Researcher: One tryptophan stands out on this target's helical surface, and I want to learn what a binder should place around it and its neighbours. The target is the group II intron maturase-specific domain-containing protein from Bacteria, possibly just one domain of it. The starting binder is a 64-residue minibinder.
Target sequence: MKHLTGRTQSRSWAEIRDSLRRAVTGWVNYYALADAKRHMAELDEHLRRRMRQLAWKQWKTCKRRQQRLKQLGVSDYWAIRAGGASQGPWRMSKSPPLHHALSNRYWHKVGLVSFSQQYQLRRT
Starting binder sequence: MSDEEIFEELMKRFEGLPEEGGLKEALELLEEMAKVVSPYNKKGNLKWADAIAKVLARVILKED

Predicted complex (target, then binder):
């Protein structure tokens, strides 16, 4: 898990995370939309799917994909099957093993920015 | 120039950056895009989210 969160680059991650959070927060606050809840959720879903796609693409090889899925809590059986899949990364980004491994909970834990979270905070 | 035209120009500059290096420029472009991308521009919002993902992938998904 530590190797997948960018822990070896924690200073760079914190700076980039905070910069992008400020940009998203400013965007949400500036537009102050009354009825954008569904749109913000759609943006979060798209962002997370793109992150899963980029992870799959970066892992590249069958063996690395199996290893990463196992590290993220996917069973050995399903990790082996997913790692051998021939589907492209965008299609794999919607697959059950990638959703299990790189879940909404996972992204929240690593501090991925969230349009919905910022929108919800703005409503107060 | 309209905000939509400004956004597309900023996105073109972002897409022209090398995939390695240029991180400071990439972040600056994403911040400038935030100033002009309308929440009603759904296509632009998706492109902006994609660009955000590309930058974040460099640090969250770093290879061993």
């Amino acid at each position: 898990m530590k190797h997948l969160t960018g822990r070896t680059q924690s200073r760079s991650w914190a700076e980039i995370r905070d910069s992008l959070r400020r940009a998203v927060t400013g965007w949400v606050n500036y537009y102050a939309l009354a009825d954008a809840k569904r749109h913000m959720a759609e943006l979060d879903e798209h962002l997370r799917r793109r992150m899963r796609q980029l992870a799959w693409k970066q892992w590249k090889t069958c063996k690395r994909r199996q290893q990463r899925l196992k590290q993220l809590g996917v069973s050995d059986y399903w990790a082996i099957r997913a790692g051998g899949a021939s589907q492209g990364p965008w299609r794999m980004s919607k697959s059950p093993p990638l959703h299990h491994a790189l879940s909404n909970r996972y992204w929240h834990k690593v501090g991925l920015v969230s349009f919905s979270q910022q929108y919800q905070l703005r409503r107060t | 120039m309209s905000d939509e035209e400004i956004f597309e120009e900023l996105m073109k500059r972002f897409e022209g950056l090398p995939e390695e290096g240029g991180l400071k420029e990439a972040l600056e472009l994403l911040e400038e895009m935030a100033k002009v991308v309308s929440p009603y521009n759904k296509k632009g919002n998706l492109k902006w989210a994609d660009a955000i993902a590309k930058v974040l992938a460099r640090v969250i998904l770093k290879e061993d």

Modeller: That residue is the target's Trp27. In the starting design, binder residues Val37, Pro39, Asn45 and Trp48 all pack against it, and Val37 adds a backbone hydrogen bond. Nearby, the binder's second and third helices cover a greasy stretch around the target's Ile16, Leu20 and Met51. Everything here, structures and outcomes alike, is computed; no experiment has checked any of it. Each variant is compared with the parent, the best design so far.

Researcher: Take K24E with I52L. Lys24, on the binder's second helix, has no steady partner; Ile52, on the third, packs on the target's Leu20. Would this pair leave the binder binding any differently from the parent?

Modeller: Yes, more strongly, by prediction, so both mutations carry forward. Glu24 now forms a salt bridge with the target's Arg11, and Leu52 keeps Leu20 while adding Phe115. Opposite charges meeting at Arg11 probably help, though the pair can't be separated. Pro39 loses its backbone hydrogen bond to His39.

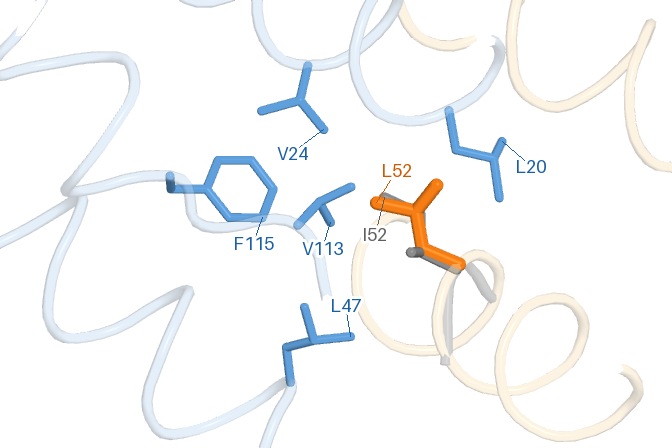
I52L in close-up, with the old side chain gray, the new one orange and the target's Leu20, Val24, Leu47, Val113 and Phe115 blue. The close-ups each come from a single predicted structure, whose polar contacts are dashed; the description keeps to bonds found in a majority of the models.

Researcher: Next, A53D and V59F, both on the third helix. Ala53 packs on the target's Arg50 and Met51, Val59 on Trp13 and Ile16. Is the variant better or worse than the parent?

Modeller: Far worse, according to the model, and the parent stands. The binder can't be placed reliably, so there are no new contacts to read. Both new side chains are larger than the ones they replace at packed spots, which may be the trouble, but neither mutation is tested alone.

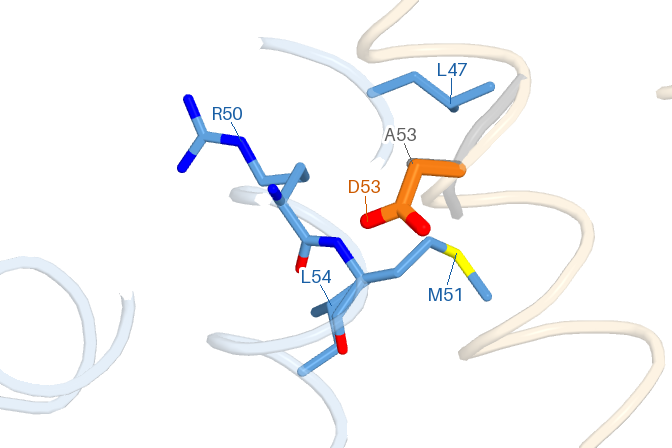
A53D, laid onto the earlier design's pose, near the target's Leu47, Arg50, Met51 and Leu54.

Researcher: K62G is a single mutation. Lys62 sits in the loop after the third helix and packs on the target's His3. Does the change affect binding?

Modeller: It seems to: binding is predicted to weaken greatly, and Lys62 stays. Gly62 only grazes the target's Gln58. Elsewhere, Ile60 comes away from Met51 and Asp64 loses its salt bridge with Arg68. Glycine has no side chain to pack and makes a loop more flexible, which likely explains some of the loss.

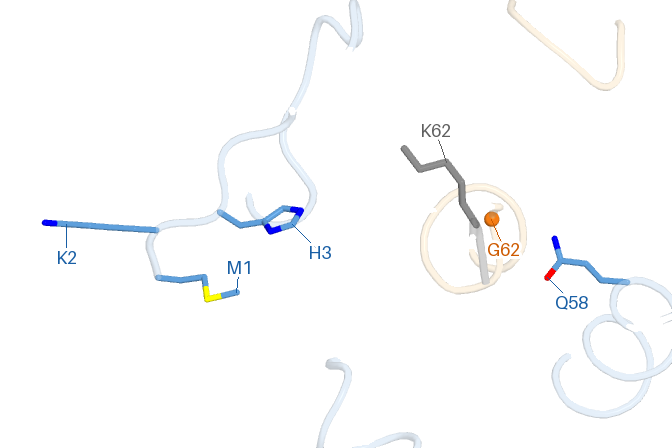
K62G beside the target's Met1, Lys2, His3 and Gln58.

Researcher: Now four together: A34V, P39L, W48Y and R58V. Ala34, on the second helix, lightly meets the target's Ala23 and Trp27. Pro39, in the loop between helices, packs on Trp27, Tyr31 and Leu33. Trp48, on the third helix, packs on Val24, Trp27 and Phe115, while Arg58 on that helix has no steady contact. Does this weaken or strengthen the association?

Modeller: It weakens it severely, in the prediction, and none of the four is kept. No dependable pose emerges, so the new contacts are unknown. Tyrosine offers less aromatic surface than tryptophan, a plausible cost at position 48, but the other three changes could matter as much.

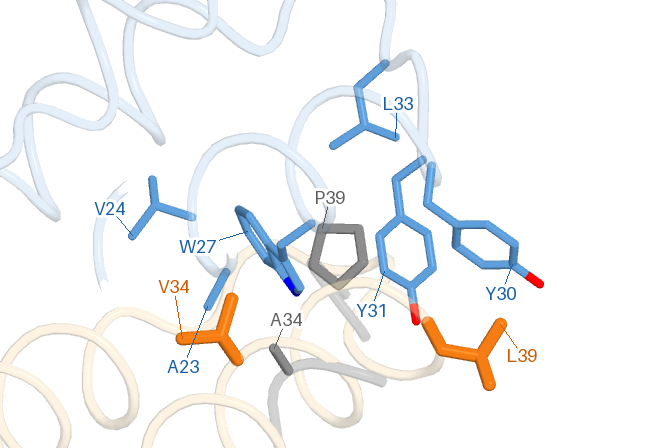
P39L and A34V, laid onto the earlier design's pose, near the target's Ala23, Val24, Trp27, Tyr30, Tyr31 and Leu33.

Researcher: What about V36M, Y40A, L61M and D64E? Val36, ending the second helix, brushes the target's Tyr31, and Tyr40, in the following loop, brushes Leu33. In the final loop, Leu61 packs on Met51, Leu54 and Ala55 with a backbone hydrogen bond to Gln58, and Asp64 pairs with Arg68. Improvement or liability?

Modeller: A serious liability, as modelled; the parent is unchanged. The whole binder shifts on the target. Met36 finds nothing steady, Ala40 packs on Tyr31, Met61 reaches Leu4 and Gln58 but leaves Met51, and Glu64 keeps the Arg68 salt bridge. Meanwhile Glu24 loses Arg11 and Leu23 loses Ile16. That lost charge pair may contribute, but the contacts don't show which mutation moves the binder.

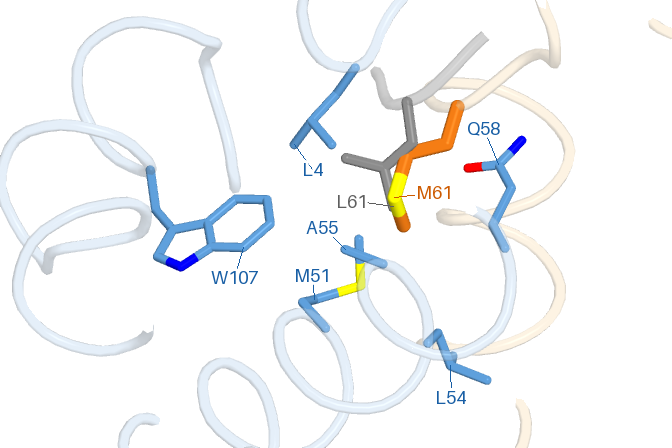
L61M among the target's Leu4, Met51, Leu54, Ala55, Gln58 and Trp107.

Researcher: Consider L27F, Y40E, D50W and I60T. Leu27, on the second helix, packs on the target's Arg11, Ile16 and Leu20; Tyr40 brushes Leu33. On the third helix, Asp50 hydrogen-bonds to His46 and forms a salt bridge with Arg50, and Ile60 packs on Trp13 and Met51. Would binding differ from the parent's?

Modeller: Yes, it is expected to be much weaker, so these are dropped. Phe27 trades Ile16 for Ser19, Glu40 still only brushes Leu33, Trp50 packs on Arg50 without the salt bridge, and Thr60 swaps Trp13 for Val110. Losing the negative charge opposite Arg50 is a likely factor, though not an isolated one.

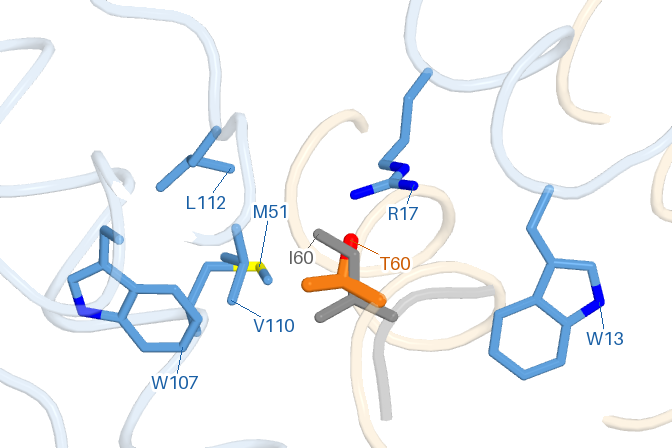
I60T near the target's Trp13, Arg17, Met51, Trp107, Val110 and Leu112.

Researcher: D64Q comes alone. Asp64, at the binder's very end, holds a salt bridge with the target's Arg68. Better or worse?

Modeller: Better, the model predicts, and Gln64 joins the parent. It merely grazes Met1 and Arg68, so the salt bridge is gone. Ile60 gains Arg17 and Leu112 but leaves Trp13, which Leu56 also leaves, and Leu52 gives up Phe115. These contacts don't explain the gain. They do suggest that pairing with Arg68 from this position isn't essential.

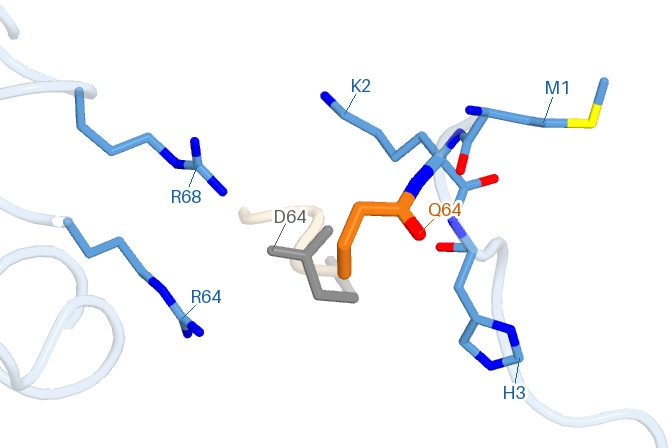
D64Q with the target's Met1, Lys2, His3, Arg64 and Arg68.

Researcher: Then E24N with V59I. Glu24 now hydrogen-bonds to the target's Ser10 as well as pairing with Arg11; Val59 packs on Trp13 and Ile16. Does the variant change how the binder binds?

Modeller: It seems to: binding is predicted to weaken, and the parent keeps Glu24 and Val59. Asn24 only skims Gln9 and Arg11, while Ile59 touches the same residues as valine did. The missing charge opposite Arg11 is the more visible loss, but the bulkier Ile59 can't be cleared.

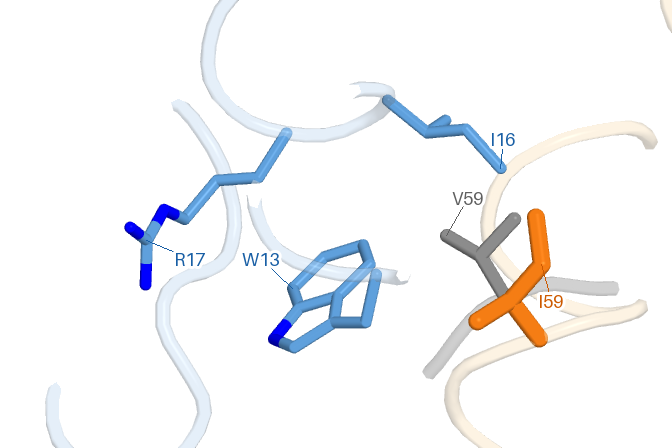
V59I against the target's Trp13, Ile16 and Arg17.

Researcher: K42P, A53E, V55A and L61I come next. On the third helix, Lys42 packs on the target's His39, Ala53 on Arg50 and Met51, and Val55 on Leu20. Leu61, in the final loop, now packs on Leu54, Ala55 and Trp107. Does this strengthen or weaken the association?

Modeller: It weakens it drastically in the computed ranking, so all four are discarded. The pose is too uncertain to assign new contacts. Alanine at 55 offers less greasy surface to Leu20, one possible cost among several here.

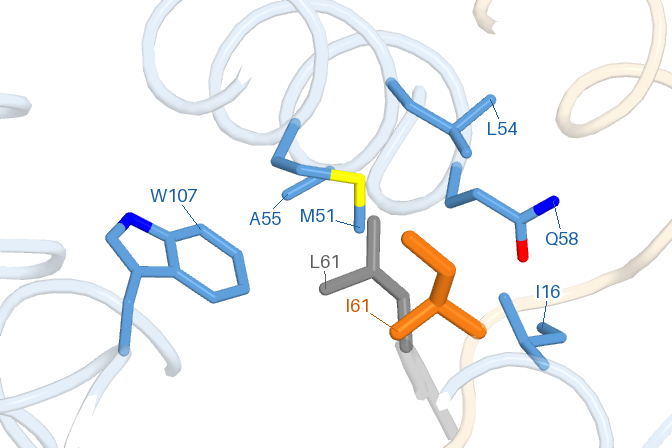
L61I near the target's Ile16, Met51, Leu54, Ala55, Gln58 and Trp107.

Researcher: How about E24F, L30I, L46E and A57N? On the second helix, Glu24 pairs with the target's Arg11 and hydrogen-bonds to Ser10, and Leu30 packs on Leu20. On the third, Leu46 packs on His46 and Ala57 on Met51 and Leu54. Does the set improve binding, or is it a liability?

Modeller: It's a heavy liability by prediction, and the parent stays put. Phe24 has no steady contact, Ile30 still packs on Leu20, Glu46 still packs on His46, and Asn57 keeps Leu54 but loses Met51. The lost charge pair at Arg11 is again a reasonable suspect, as is a polar side chain at 57.

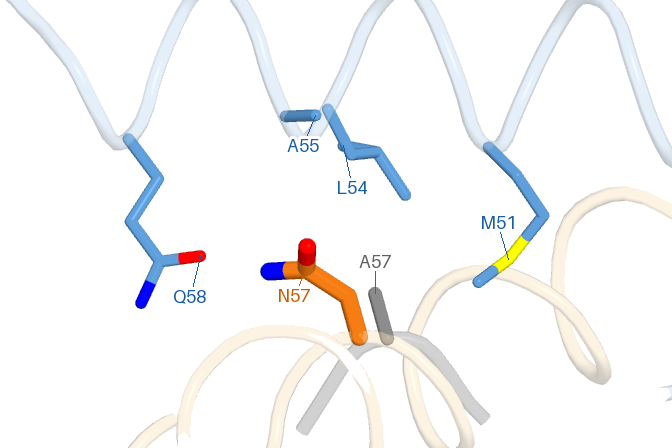
A57N beside the target's Met51, Leu54, Ala55 and Gln58.

Researcher: Try L23Y, S38I, W48F and A53I. Leu23, on the second helix, packs on the target's Ile16, and Ser38, in the loop, grazes Trp27 and Tyr31. Trp48 packs on Val24, Trp27 and Phe115, and Ala53 on Arg50 and Met51. Is binding any different from the parent's?

Modeller: Yes, far weaker in the model's view; nothing is carried forward. With no trustworthy pose, the new side chains can't be given partners. Phenylalanine is aromatic but smaller than tryptophan, and isoleucine is bulkier than alanine, so poorer filling at 48 or crowding at 53 could be involved.

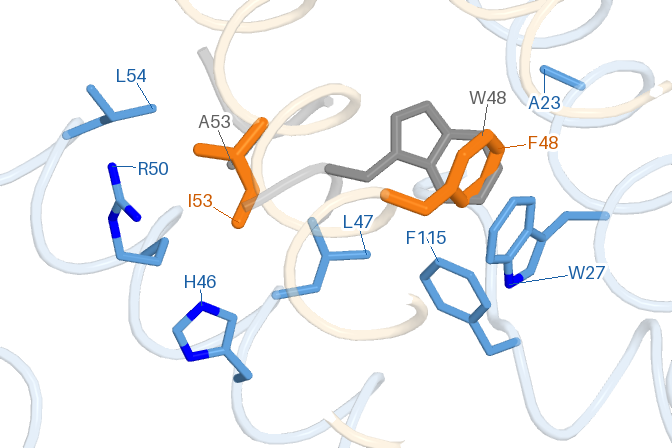
W48F and A53I near the target's Ala23, Trp27, His46, Leu47, Arg50, Leu54 and Phe115.

Researcher: Next, L23I, L27Y, E31K and L61N. On the second helix, Leu23 packs on the target's Ile16, Leu27 on Arg11, Ile16 and Leu20, and Glu31 hydrogen-bonds to Ser19. Leu61 packs on Leu54, Ala55 and Trp107. Better or worse?

Modeller: Neither; predicted binding looks about equal, and the parent is retained. Ile23 loses steady contact. Tyr27 keeps leucine's partners and adds Ser19, Lys31 lightly touches Ser19, Leu20 and Ala23, and Asn61 hydrogen-bonds to Gln58. Gains and losses may offset one another, since Asn61 swaps greasy packing for a polar contact.

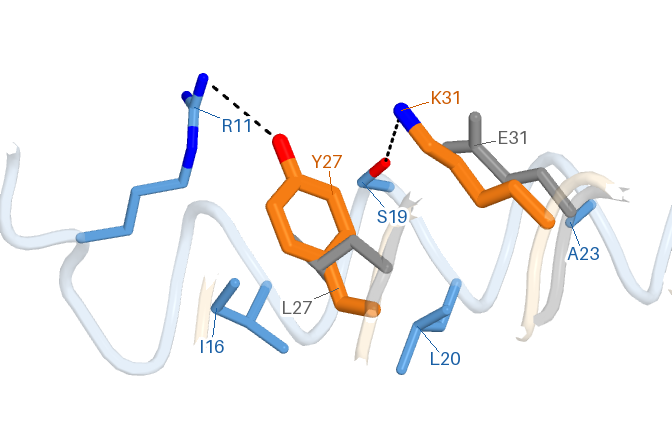
L27Y and E31K with the target's Arg11, Ile16, Ser19, Leu20 and Ala23.

Researcher: D50S, A53R, R58I and V59L all fall on the third helix. Asp50 bonds to the target's His46 and Arg50, Ala53 packs on Arg50 and Met51, Arg58 brushes Trp13, and Val59 packs on Trp13 and Ile16. Do they affect binding?

Modeller: They appear to: a large loss is predicted, and the parent holds. The model offers no pose solid enough to describe. Serine removes the negative charge facing Arg50, and A53R adds a positive one nearby, so unfavourable charge is a fair inference, without ruling out the other changes.

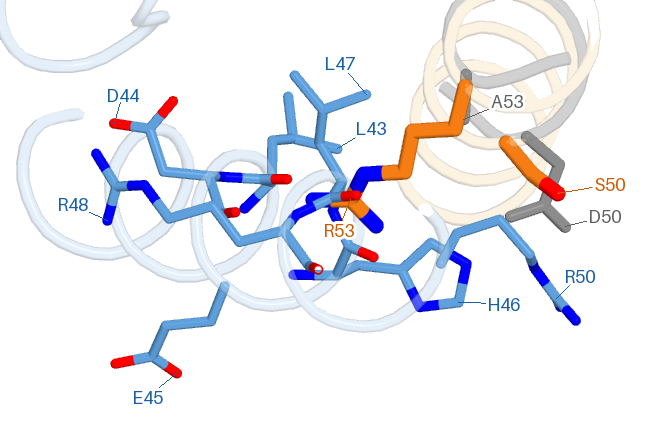
A53R and D50S, laid onto the earlier design's pose, near the target's Leu43, Asp44, Glu45, His46, Leu47, Arg48 and Arg50.

Researcher: L56Q is a lone mutation on the third helix. Leu56 packs on the target's Arg17, Leu20, Met51 and Leu112. Does the variant weaken or strengthen the association?

Modeller: It weakens it dramatically, the prediction says, so Leu56 remains. No reliable pose survives to show what Gln56 would touch. Here one mutation accounts for the whole effect: a polar side chain replaces a greasy one among largely greasy neighbours, the likely reason.

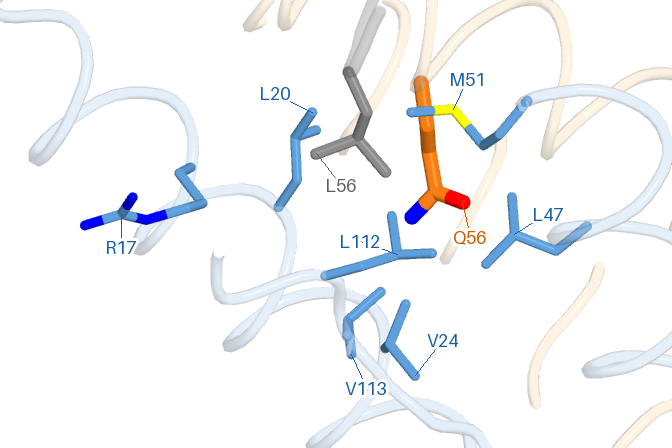
L56Q, laid onto the earlier design's pose, near the target's Arg17, Leu20, Val24, Leu47, Met51, Leu112 and Val113.

Researcher: Look at E31Q, V37Y, L61Y and E63N. Glu31 hydrogen-bonds to the target's Ser19. Val37, in the loop, packs on Trp27 and gives it a backbone hydrogen bond. In the final loop, Leu61 packs on Leu54, Ala55 and Trp107, and Glu63 pairs with Arg68. Improvement or liability?

Modeller: A liability, on the model's ranking, and the parent remains. Gln31 keeps Ser19, Tyr37 packs on Trp27 without the backbone bond, and Asn63 has no steady partner. Tyr61 packs on Met51, Leu54, Ala55 and Gln58, with hydrogen bonds to Met51's backbone and Gln58. Pro39 leaves Trp27 and Leu33, perhaps because Tyr37 is so much bulkier than valine; that remains a guess.

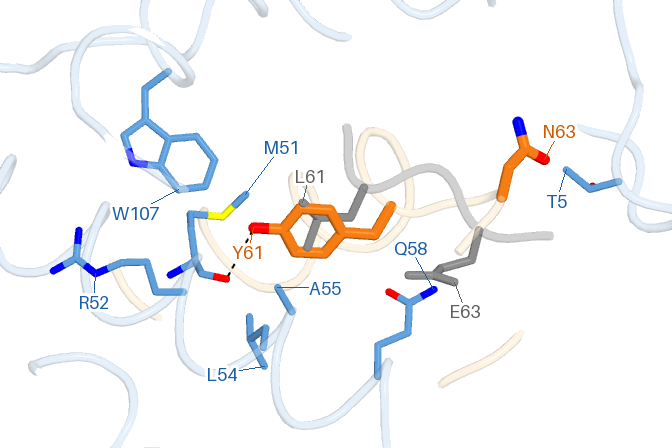
L61Y and E63N near the target's Thr5, Met51, Arg52, Leu54, Ala55, Gln58 and Trp107.

Researcher: Now N45V, V55I, V59A and L61F. On the third helix, Asn45 packs on the target's Trp27, His39 and Leu43 and hydrogen-bonds to His39, Val55 packs on Leu20, and Val59 on Trp13 and Ile16. Leu61 packs on Leu54, Ala55 and Trp107. Would binding differ from the parent's?

Modeller: Yes, more strongly, the model predicts, and all four enter the parent. Val45 keeps Trp27 and Leu43 but gives up His39. Ile55 still packs on Leu20, and the smaller Ala59 still meets Trp13 and Ile16. Phe61 packs on Ala55, Leu102 and Trp107. Greasier side chains at 45 and 55 may suit their greasy neighbours, but the credit belongs to the group.

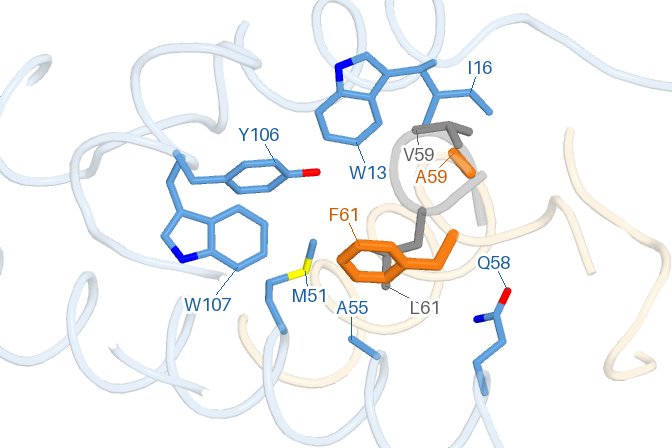
L61F and V59A with the target's Trp13, Ile16, Met51, Ala55, Gln58, Tyr106 and Trp107.

Researcher: K54D reverses a charge on the third helix, where Lys54 barely meets the target's Leu54. Better or worse?

Modeller: Neither; the two are predicted to bind about equally, and Lys54 is kept. Asp54 touches Leu54 just as lightly, and Gln64 loses its backbone hydrogen bond to Arg64. A side chain with so little contact probably has little influence.

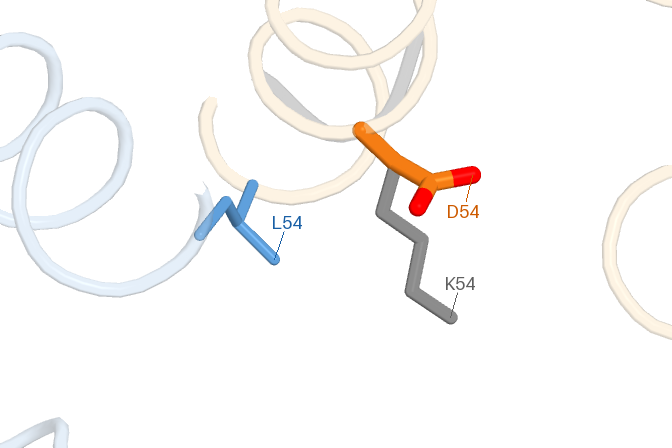
K54D beside the target's Leu54.

Researcher: And E31M, on the second helix? Glu31 now only brushes the target's Ala23. Does the mutation affect binding?

Modeller: It doesn't appear to, by the model's estimate, so Glu31 stays in the parent. Met31 packs on Ser19, but that extra contact brings no predicted gain, perhaps because the spot contributes little either way.

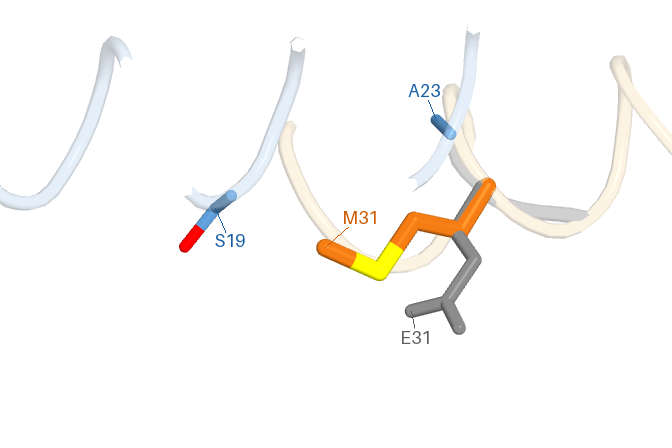
E31M near the target's Ser19 and Ala23.

Researcher: Which design stands as the best overall, then?

Modeller: The parent carrying K24E, N45V, I52L, V55I, V59A, L61F and D64Q. It is predicted to bind far more strongly than the starting design.
Best design sequence: MSDEEIFEELMKRFEGLPEEGGLEEALELLEEMAKVVSPYNKKGVLKWADALAKILARAIFKEQ

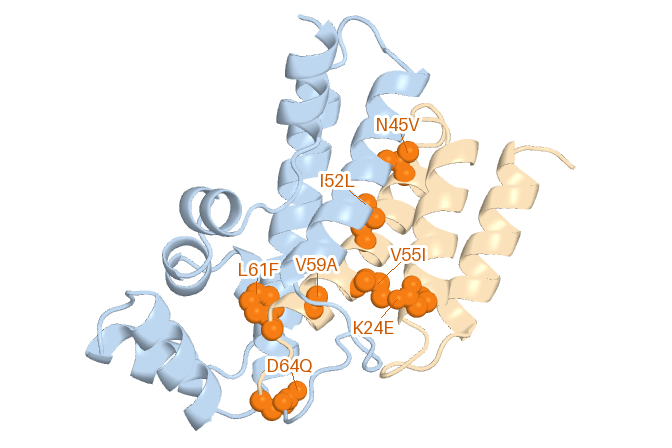
The whole final complex, with the target pale blue, the binder pale orange and the side chains that differ from the start shown as orange spheres.

Researcher: So what does this target want from a binder?

Modeller: The predictions favor a greasy core first. Binder residues Leu27, Leu30, Leu52, Ile55 and Leu56 cover the target's Leu20, and Leu56 also reaches Trp13 and Met51. Position 56 gives the clearest lesson: keep it greasy, because glutamine alone is enough to ruin the prediction.

Around Trp27, they favor Pro39, Val45 and Trp48, plus Val37's backbone hydrogen bond. Tyrosine and phenylalanine at 48 appear only in variants that fare far worse, always with other mutations, so keeping tryptophan is sensible but unproven.

Small residues look best where the third helix packs closely. At 53, every replacement for alanine, whether charged or greasy, sits in a far weaker group. At 59, phenylalanine, leucine and isoleucine all sit in losing groups, and alanine in a winning one. None of these is isolated.

For charge, place a negative residue at 24 to face Arg11 and at 50 to face Arg50; the variants lacking either one do worse, again in combination. Not every salt bridge pays, though: Gln64 beats Asp64 despite losing Arg68.

In the final loop, keep Lys62 rather than glycine. Phe61 belongs to a winning group, but Tyr61 to a losing one, so aromaticity alone is no rule there. Positions 31 and 54 tolerate single changes and offer little to gain from the ones tried. Above all, avoid polar groups in the greasy core and bulk at the alanine positions.